Biochemist: The target is the large ribosomal RNA subunit accumulation protein YceD from Oxalobacteraceae, or possibly one domain of it: MNALVIDAFEFCRTNSTREGVTPVAEMERLARDCADKSGAITWRAEGSTSKQGFPQMRLAVAGTVQLTCQRCLTPFAYEIDSATLLMLGESDAHADEIEEIVDDETIDVIVGTRSMNLMDLIEDEALLALPQAPKHETCPDTGLLDSVKSEKKSPFEALRELKKS

The starting design is a 78-residue minibinder: RLYEVAEEILEIFEENGNNIKILARFIDRFFERYVLYKRFLERFLKFILKLLKESGASEKVIEEFEEIKEKFLKKIKQ

This is the structural model for those sequences.
């Protein structure tokens, strides 16, 4: 992972670009939040300078990961497809100044360093792109959920089923 | 992006009966999930506090959140 340590300000000043494909299994923090370690993240980072003269980085991440549904507790495929624009300050105070000048809540400002781990940023972006409460659109285990609800209602549902016989 | 995440967490908080433990759980995970976005945790905590006050949250909820905020700020100073 040492090959992706960059000088963030040089990266932006020189309009550098890096891109790659990283397996989920190599991204410890992302893998921890996934149902399994399958899949990979395709990513691209582009450095530049904003109209206001601030260092900026356009960051894109995409890939399919397996998440655990919070409702039925079984896995489902989730497609990450995120693009964001970041600006870089030299310090927390400088980042705060940039935020005030830009006044755009869709742009996050981070503190850049001369030894920034680009994969930490890529992984952060992938994690931010995950839903906070993952759920199937329609759960395949609706029968299991109905079974659990039936057990909670079993005094009434059992009697009803016997009457139907 | 971070603003959208904060809004999503607050929606979950409200959907779960304004249980302050929900917020504490998400904030605790924030430290472990993110590396370069960590500087925003302090600002995120201040933003949540401001939104709680603007929404008319009780003084008890605000005091509980300030205790949670202080706990995480001490971790940052280490």
């Amino acid at each position: 992972m040492n090959a992706l340590v960059i000088d963030a300000f040089e990266f932006c000043r020189t309009n550098s670009t890096r891109e790659g494909v990283t397996p989920v299994a190599e991204m410890e923090r992302l893998a921890r939040d996934c149902a399994d370690k399958s899949g990979a993240i395709t990513w691209r980072a582009e450095g530049s300078t904003s109209k206001q003269g601030f260092p900026q980085m356009r960051l894109a991440v995409a890939g399919t990961v397996q998440l655990t549904c919070q409702r039925c507790l079984t896995p489902f495929a989730y497609e990450i497809d995120s693009a964001t624009l970041l600006m870089l300050g030299e310090s927390d105070a400088h980042a705060d100044e940039i935020e005030e000048i830009v006044d755009d809540e869709t742009i996050d400002v981070i503190v850049g360093t001369r030894s920034m781990n680009l994969m930490d940023l890529i992984e952060d972006e992938a994690l931010l792109a995950l839903p906070q409460a993952p759920k199937h659109e329609t759960c395949p285990d609706t029968g299991l959920l109905d079974s659990v609800k039936s057990e909670k209602k079993s005094p009434f549902e059992a009697l009803r089923e016997l009457k139907k016989s | 992006r971070l603003y959208e995440v904060a809004e999503e967490i607050l929606e979950i908080f409200e959907e779960n009966g304004n249980n302050i433990k929900i917020l504490a759980r998400f904030i605790d995970r924030f430290f472990e999930r993110y590396v370069l976005y960590k500087r925003f945790l302090e600002r995120f905590l201040k933003f949540i506090l401001k939104l709680l006050k603007e929404s008319g949250a009780s003084e008890k909820v605000i005091e509980e959140f300030e205790e949670i905020k202080e706990k995480f700020l001490k971790k940052i100073k280490q």

How does it sit?

Structural biologist: All structures and outcomes here come from a prediction model, and real binding may differ. A binder loop lies along a target helix, where the backbone of Val35, Leu36 and Tyr37 hydrogen-bonds to the target's Asp124. Arg39, in the binder's third helix, faces the target's Asp92, Asp96 and Glu99, while the first helix rests against the target's Gln132.

Biochemist: What does I9Y/L36A do?

Structural biologist: The modelled interface deteriorates, and the binder has no reliable placement. Its Leu36 had nestled against the target's Met116, Asp120 and Leu121, which alanine is probably too short to cover. Ile9 only grazed the target's Gln132, but tyrosine's bulk could also contribute.

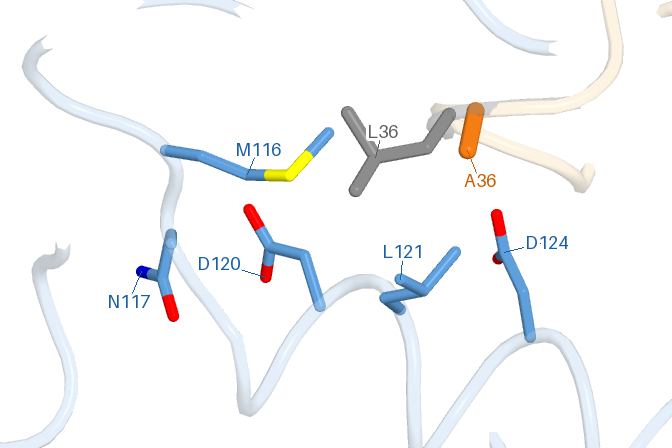
L36A near the target's Met116, Asp120 and Leu121, with the old side chain gray, the new one orange and target residues blue. Each close-up shows one of several predicted models, with close polar atoms joined by dashes; only those that persist from model to model count as bonds in the text.

Biochemist: And F26H/R39N?

Structural biologist: That variant is expected to be a weaker binder, again with an uncertain position. The binder's Phe26 hardly reached the target, whereas Arg39 formed salt bridges with the target's Asp92, Asp96 and Glu99. Short, neutral asparagine cannot replace those, making it the likelier cause.

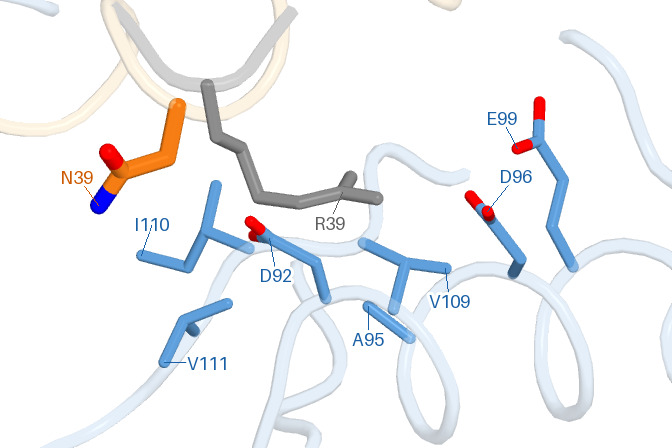
R39N with the target's Asp92, Asp96 and Glu99.

Biochemist: How about R33N/L36W?

Structural biologist: The prediction is essentially unchanged, so the starting sequence remains the working design. The binder's Trp36 keeps leucine's contacts and adds the target's Thr113, suggesting room for a larger hydrophobic group. Asn33 retains a backbone hydrogen bond to the target's Arg29 but gives up the salt bridge to its Asp33. Gains and losses may cancel.

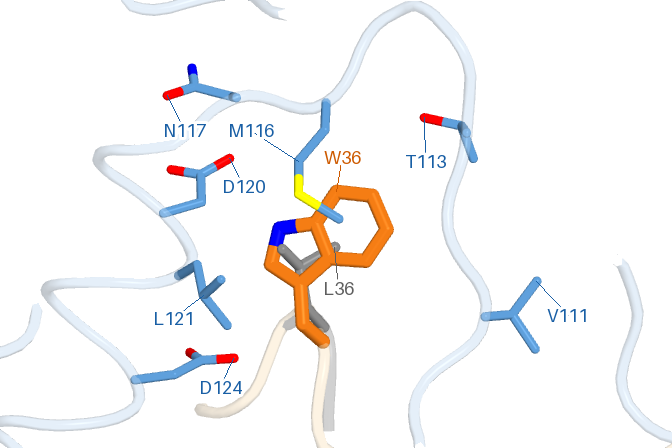
L36W beside the target's Thr113, Met116 and Leu121.

Biochemist: What happens with L2D/E32F/Y34E?

Structural biologist: It is computed to be strongly unfavorable, and no dependable arrangement emerges. The binder's Tyr34 lay against the target's Asp124, Leu127 and Leu128, so glutamate would put negative charge beside an acid and hydrophobic side chains. Asp2 might likewise repel the target's Asp108, while Glu32 was only marginally in contact. Their shares cannot be separated.

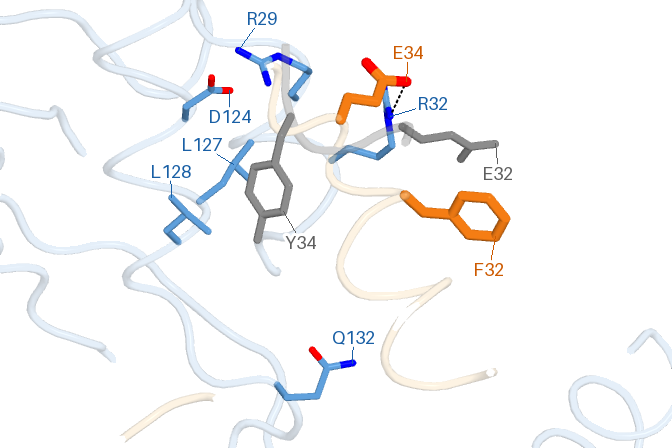
Y34E and E32F with the target's Arg29, Arg32, Asp124, Leu127 and Leu128.

Biochemist: What about E8R/Y37F?

Structural biologist: A weaker binder is expected, with no settled docking position. The binder's Glu8 hydrogen-bonded to the backbone of the target's Gln132, and Tyr37 to the target's Glu125. Arginine reverses the charge and phenylalanine lacks the hydroxyl, so either change could cost a polar contact.

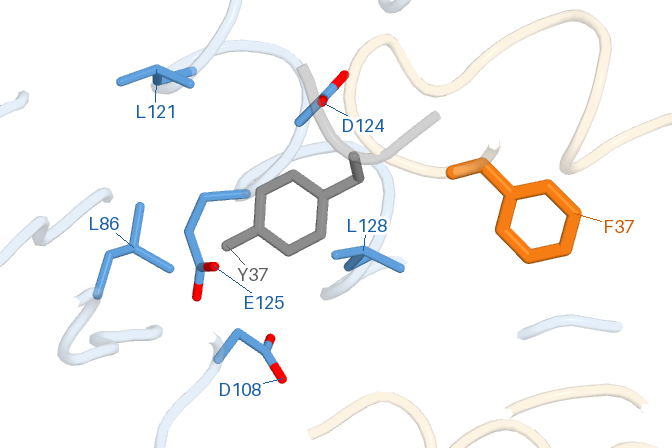
Y37F among the target's Leu86, Leu121, Glu125 and Leu128.

Biochemist: And R1Q/Y3N/R33Y?

Structural biologist: The modelled interface deteriorates sharply, leaving the binder's location in doubt. Its Arg1 and Arg33 had paired with the target's Glu125 and Asp33, and Tyr3 leaned on the target's Glu105. Removing positive charge and an aromatic contact together may be too much on this acidic surface.

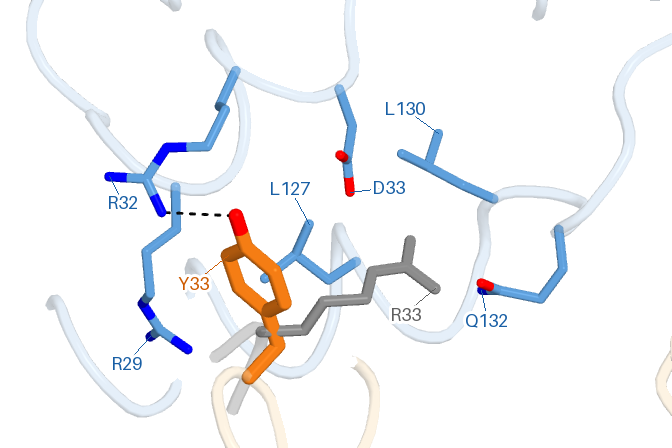
R33Y near the target's Arg29, Asp33 and Leu127.

Biochemist: How does L2R/F26Y fare?

Structural biologist: It is expected to be a stronger binder and becomes the working design. The binder's Leu2 merely brushed the target's Asp108, whereas Arg2 forms a salt bridge with it. Tyr26 sits more fully against the target's Gln132 than phenylalanine did, and the binder's Arg43 gains a salt bridge to Asp96. Either change could be responsible.

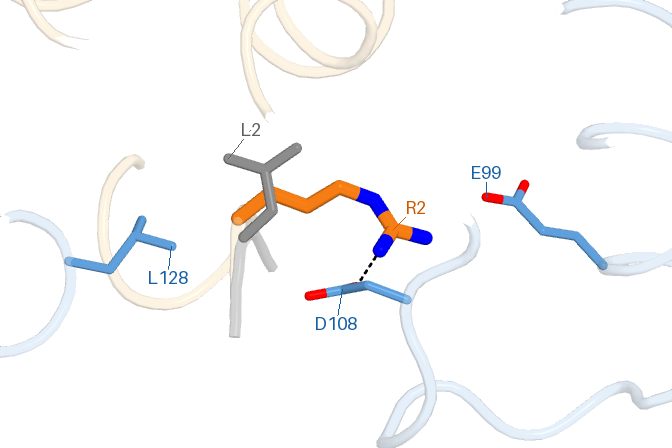
L2R with the target's Glu99, Asp108 and Leu128.

Biochemist: What comes of Y34L/K71E?

Structural biologist: The modelled interface improves greatly, and both changes carry forward. The binder's Leu34 keeps the target's Asp124 and Leu127 but releases Leu128, which the binder's Phe30 now touches, along with Gln132. Perhaps the smaller side chain lets its neighbors settle closer. Position 71 has no lasting target contact before or after, so any effect there is unexplained.

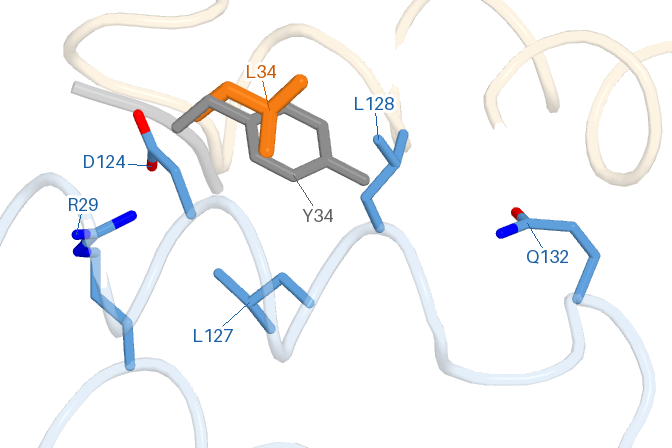
Y34L against the target's Asp124, Leu127 and Leu128.

Biochemist: And R39H/R43N?

Structural biologist: That pair is computed to be very unfavorable. The binder's His39 hydrogen-bonds to the target's Asp96, and Asn43 to its Glu99, but the salt bridges both arginines made are gone. This acidic patch seems to need long, positively charged side chains more than neutral hydrogen-bond donors.

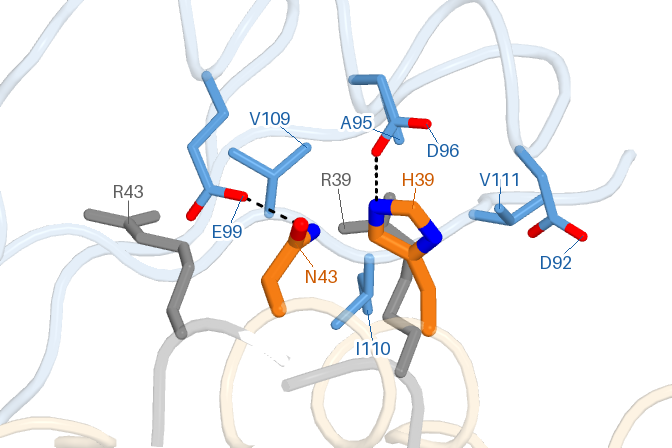
R39H and R43N facing the target's Asp92, Asp96 and Glu99.

Biochemist: What does R1S/E8F/V35R give?

Structural biologist: A much weaker binder is expected, and it shifts on the target. Its Arg35 gains a salt bridge to the target's Asp120 but sits close to the like-charged Arg29, which valine touched without repulsion. Phe8 loses the hydrogen bond to the backbone of the target's Gln132, the binder's Ile9 and Ile12 lift away, and Ser1 holds no stable contact.

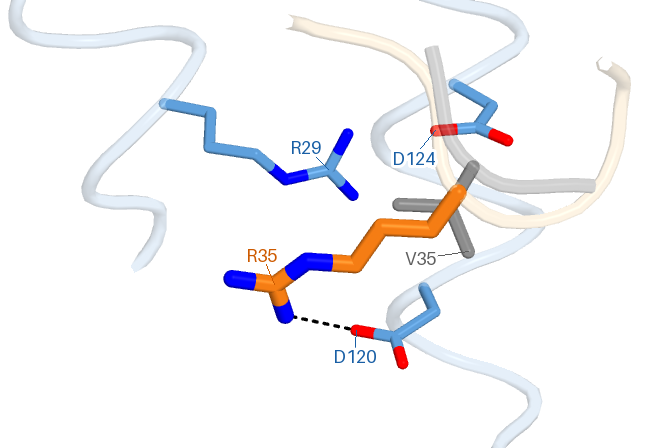
V35R with the target's Arg29, Asp120 and Asp124.

Biochemist: And R1S alone?

Structural biologist: The modelled interface improves, making this the working design. The binder's Arg1 hydrogen-bonded to the target's Ser82 and touched Leu128 and Ala129, whereas serine just skims Leu128. The binder's Arg2 now lies closer against Asp108, but the contacts do not clearly explain the gain. The previous variant's loss therefore probably came from E8F, V35R or both.

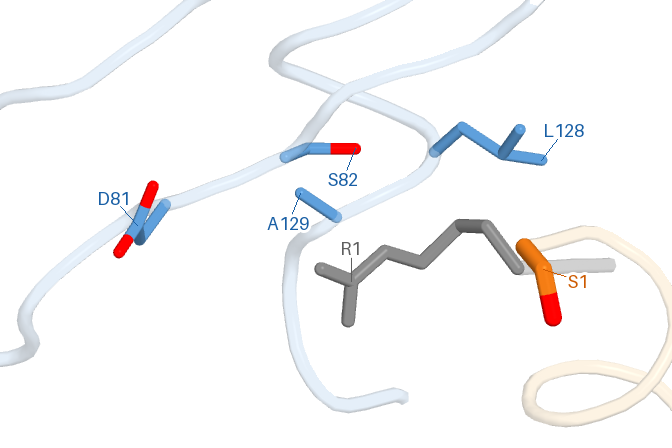
R1S near the target's Ser82, Leu128 and Ala129.

Biochemist: What about Y26K/F40S?

Structural biologist: Together they are computed to be highly unfavorable. The binder's Ser40 trades phenylalanine's packing against the target's Asp108 and Ile110 for a hydrogen bond to Asp108. Lys26, like the tyrosine in the working design, only grazes the target's Gln132. Losing that ring might disturb the binder's own packing, but the contacts cannot assign the cause.

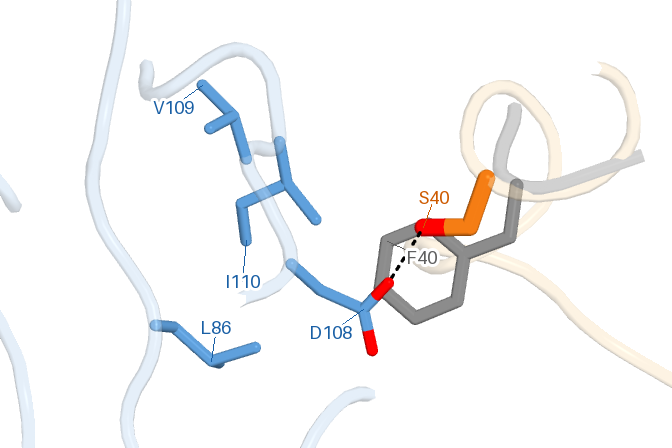
F40S beside the target's Asp108, Val109 and Ile110.

Biochemist: How does R39S do?

Structural biologist: The modelled interface deteriorates severely. The binder shifts, and Ser39 hydrogen-bonds to the backbone of the target's Val111, leaving behind the salt bridges to Asp92, Asp96 and Glu99. This single change isolates Arg39's importance and fits the asparagine and histidine results: reach and positive charge both appear to matter.

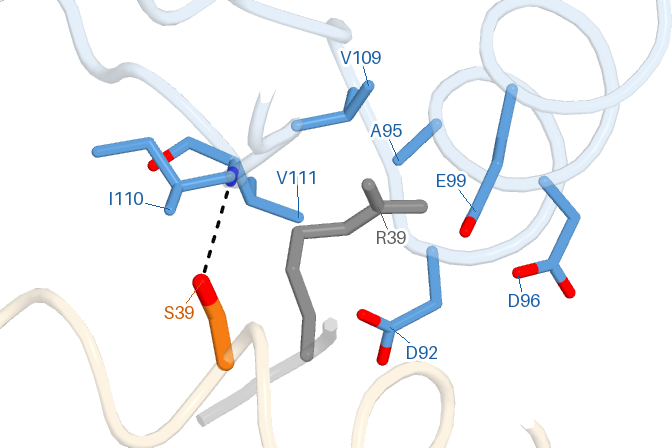
R39S with the target's Asp92, Asp96, Glu99 and Val111.

Biochemist: And Y3S/R33K?

Structural biologist: Expect a far weaker binder from that prediction. Its Lys33 preserves arginine's contacts, including the salt bridge to the target's Asp33. Ser3, however, loses tyrosine's packing against the target's Glu105 and the hydrogen bond to that residue's backbone. This points to Y3S, though it does not prove it.

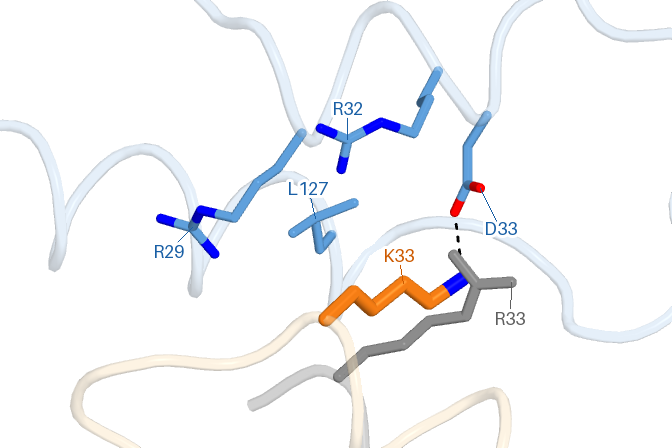
R33K near the target's Arg29, Asp33 and Leu127.

Biochemist: What does R2M/R33N/F40S do?

Structural biologist: It is computed to be favorable and becomes the working design. The binder's Met2 gives up the salt bridge to the target's Asp108, but hydrogen-bonds to it through the backbone and lies against both it and Leu128. Asn33 keeps only its backbone bond to the target's Arg29, Ser40 scarcely reaches Val109, and Tyr26 gains a hydrogen bond to the target's Gln70. No change can be credited alone, but serine is tolerated at 40 here, which casts suspicion on Y26K earlier.

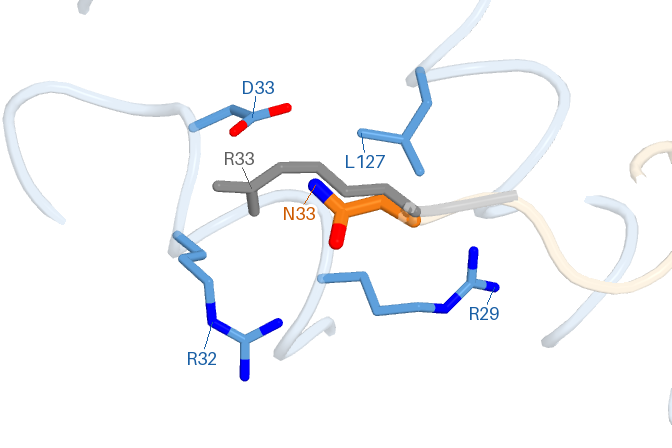
R33N with the target's Arg29, Asp33 and Leu127.

Biochemist: Which design is best overall?

Structural biologist: That last variant, carrying R1S/L2M/F26Y/R33N/Y34L/F40S/K71E relative to the start. It has a confidently modelled interface and is expected to be a much stronger binder: SMYEVAEEILEIFEENGNNIKILARYIDRFFENLVLYKRSLERFLKFILKLLKESGASEKVIEEFEEIKEEFLKKIKQ

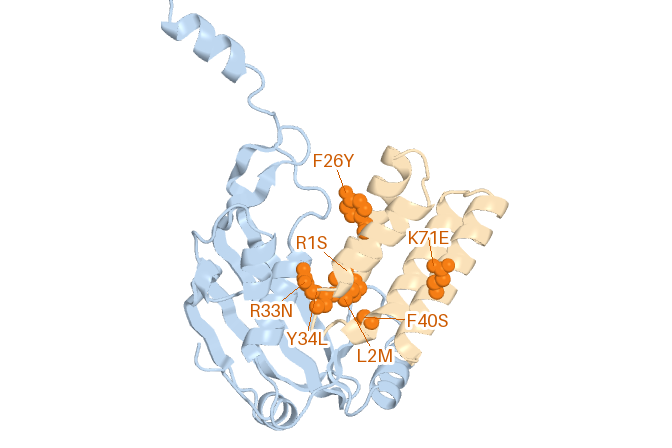
The final complex, with the target pale blue, the binder pale orange and side chains that differ from the start as orange spheres.

Biochemist: So what does this target want from a binder?

Structural biologist: The predictions favor arginine at binder position 39, reaching into the target's Asp92, Asp96 and Glu99, probably supported by Arg43. They also favor a loop whose backbone at 35 to 37 holds the target's Asp124. That loop suits leucine at 34, valine at 35, a sizeable hydrophobic residue at 36 and tyrosine at 37, covering the surface around the target's Met116, Leu121, Leu127 and Leu128.

Around the loop, the best design has a small residue at 1, methionine at 2, Tyr3 against the target's Glu105, and Glu8 and Tyr26 at the target's Gln132, though most of these preferences are inferred from combined changes. Positions 33 and 40 can do without arginine and phenylalanine in this setting.

The clearest thing to avoid is a short or neutral residue at 39. The predictions also caution against shrinking 3 or 36, replacing Glu8, putting lysine at 26, and placing like charges together, as with an acid at 34 near the target's Asp124 or arginine at 35 near its Arg29.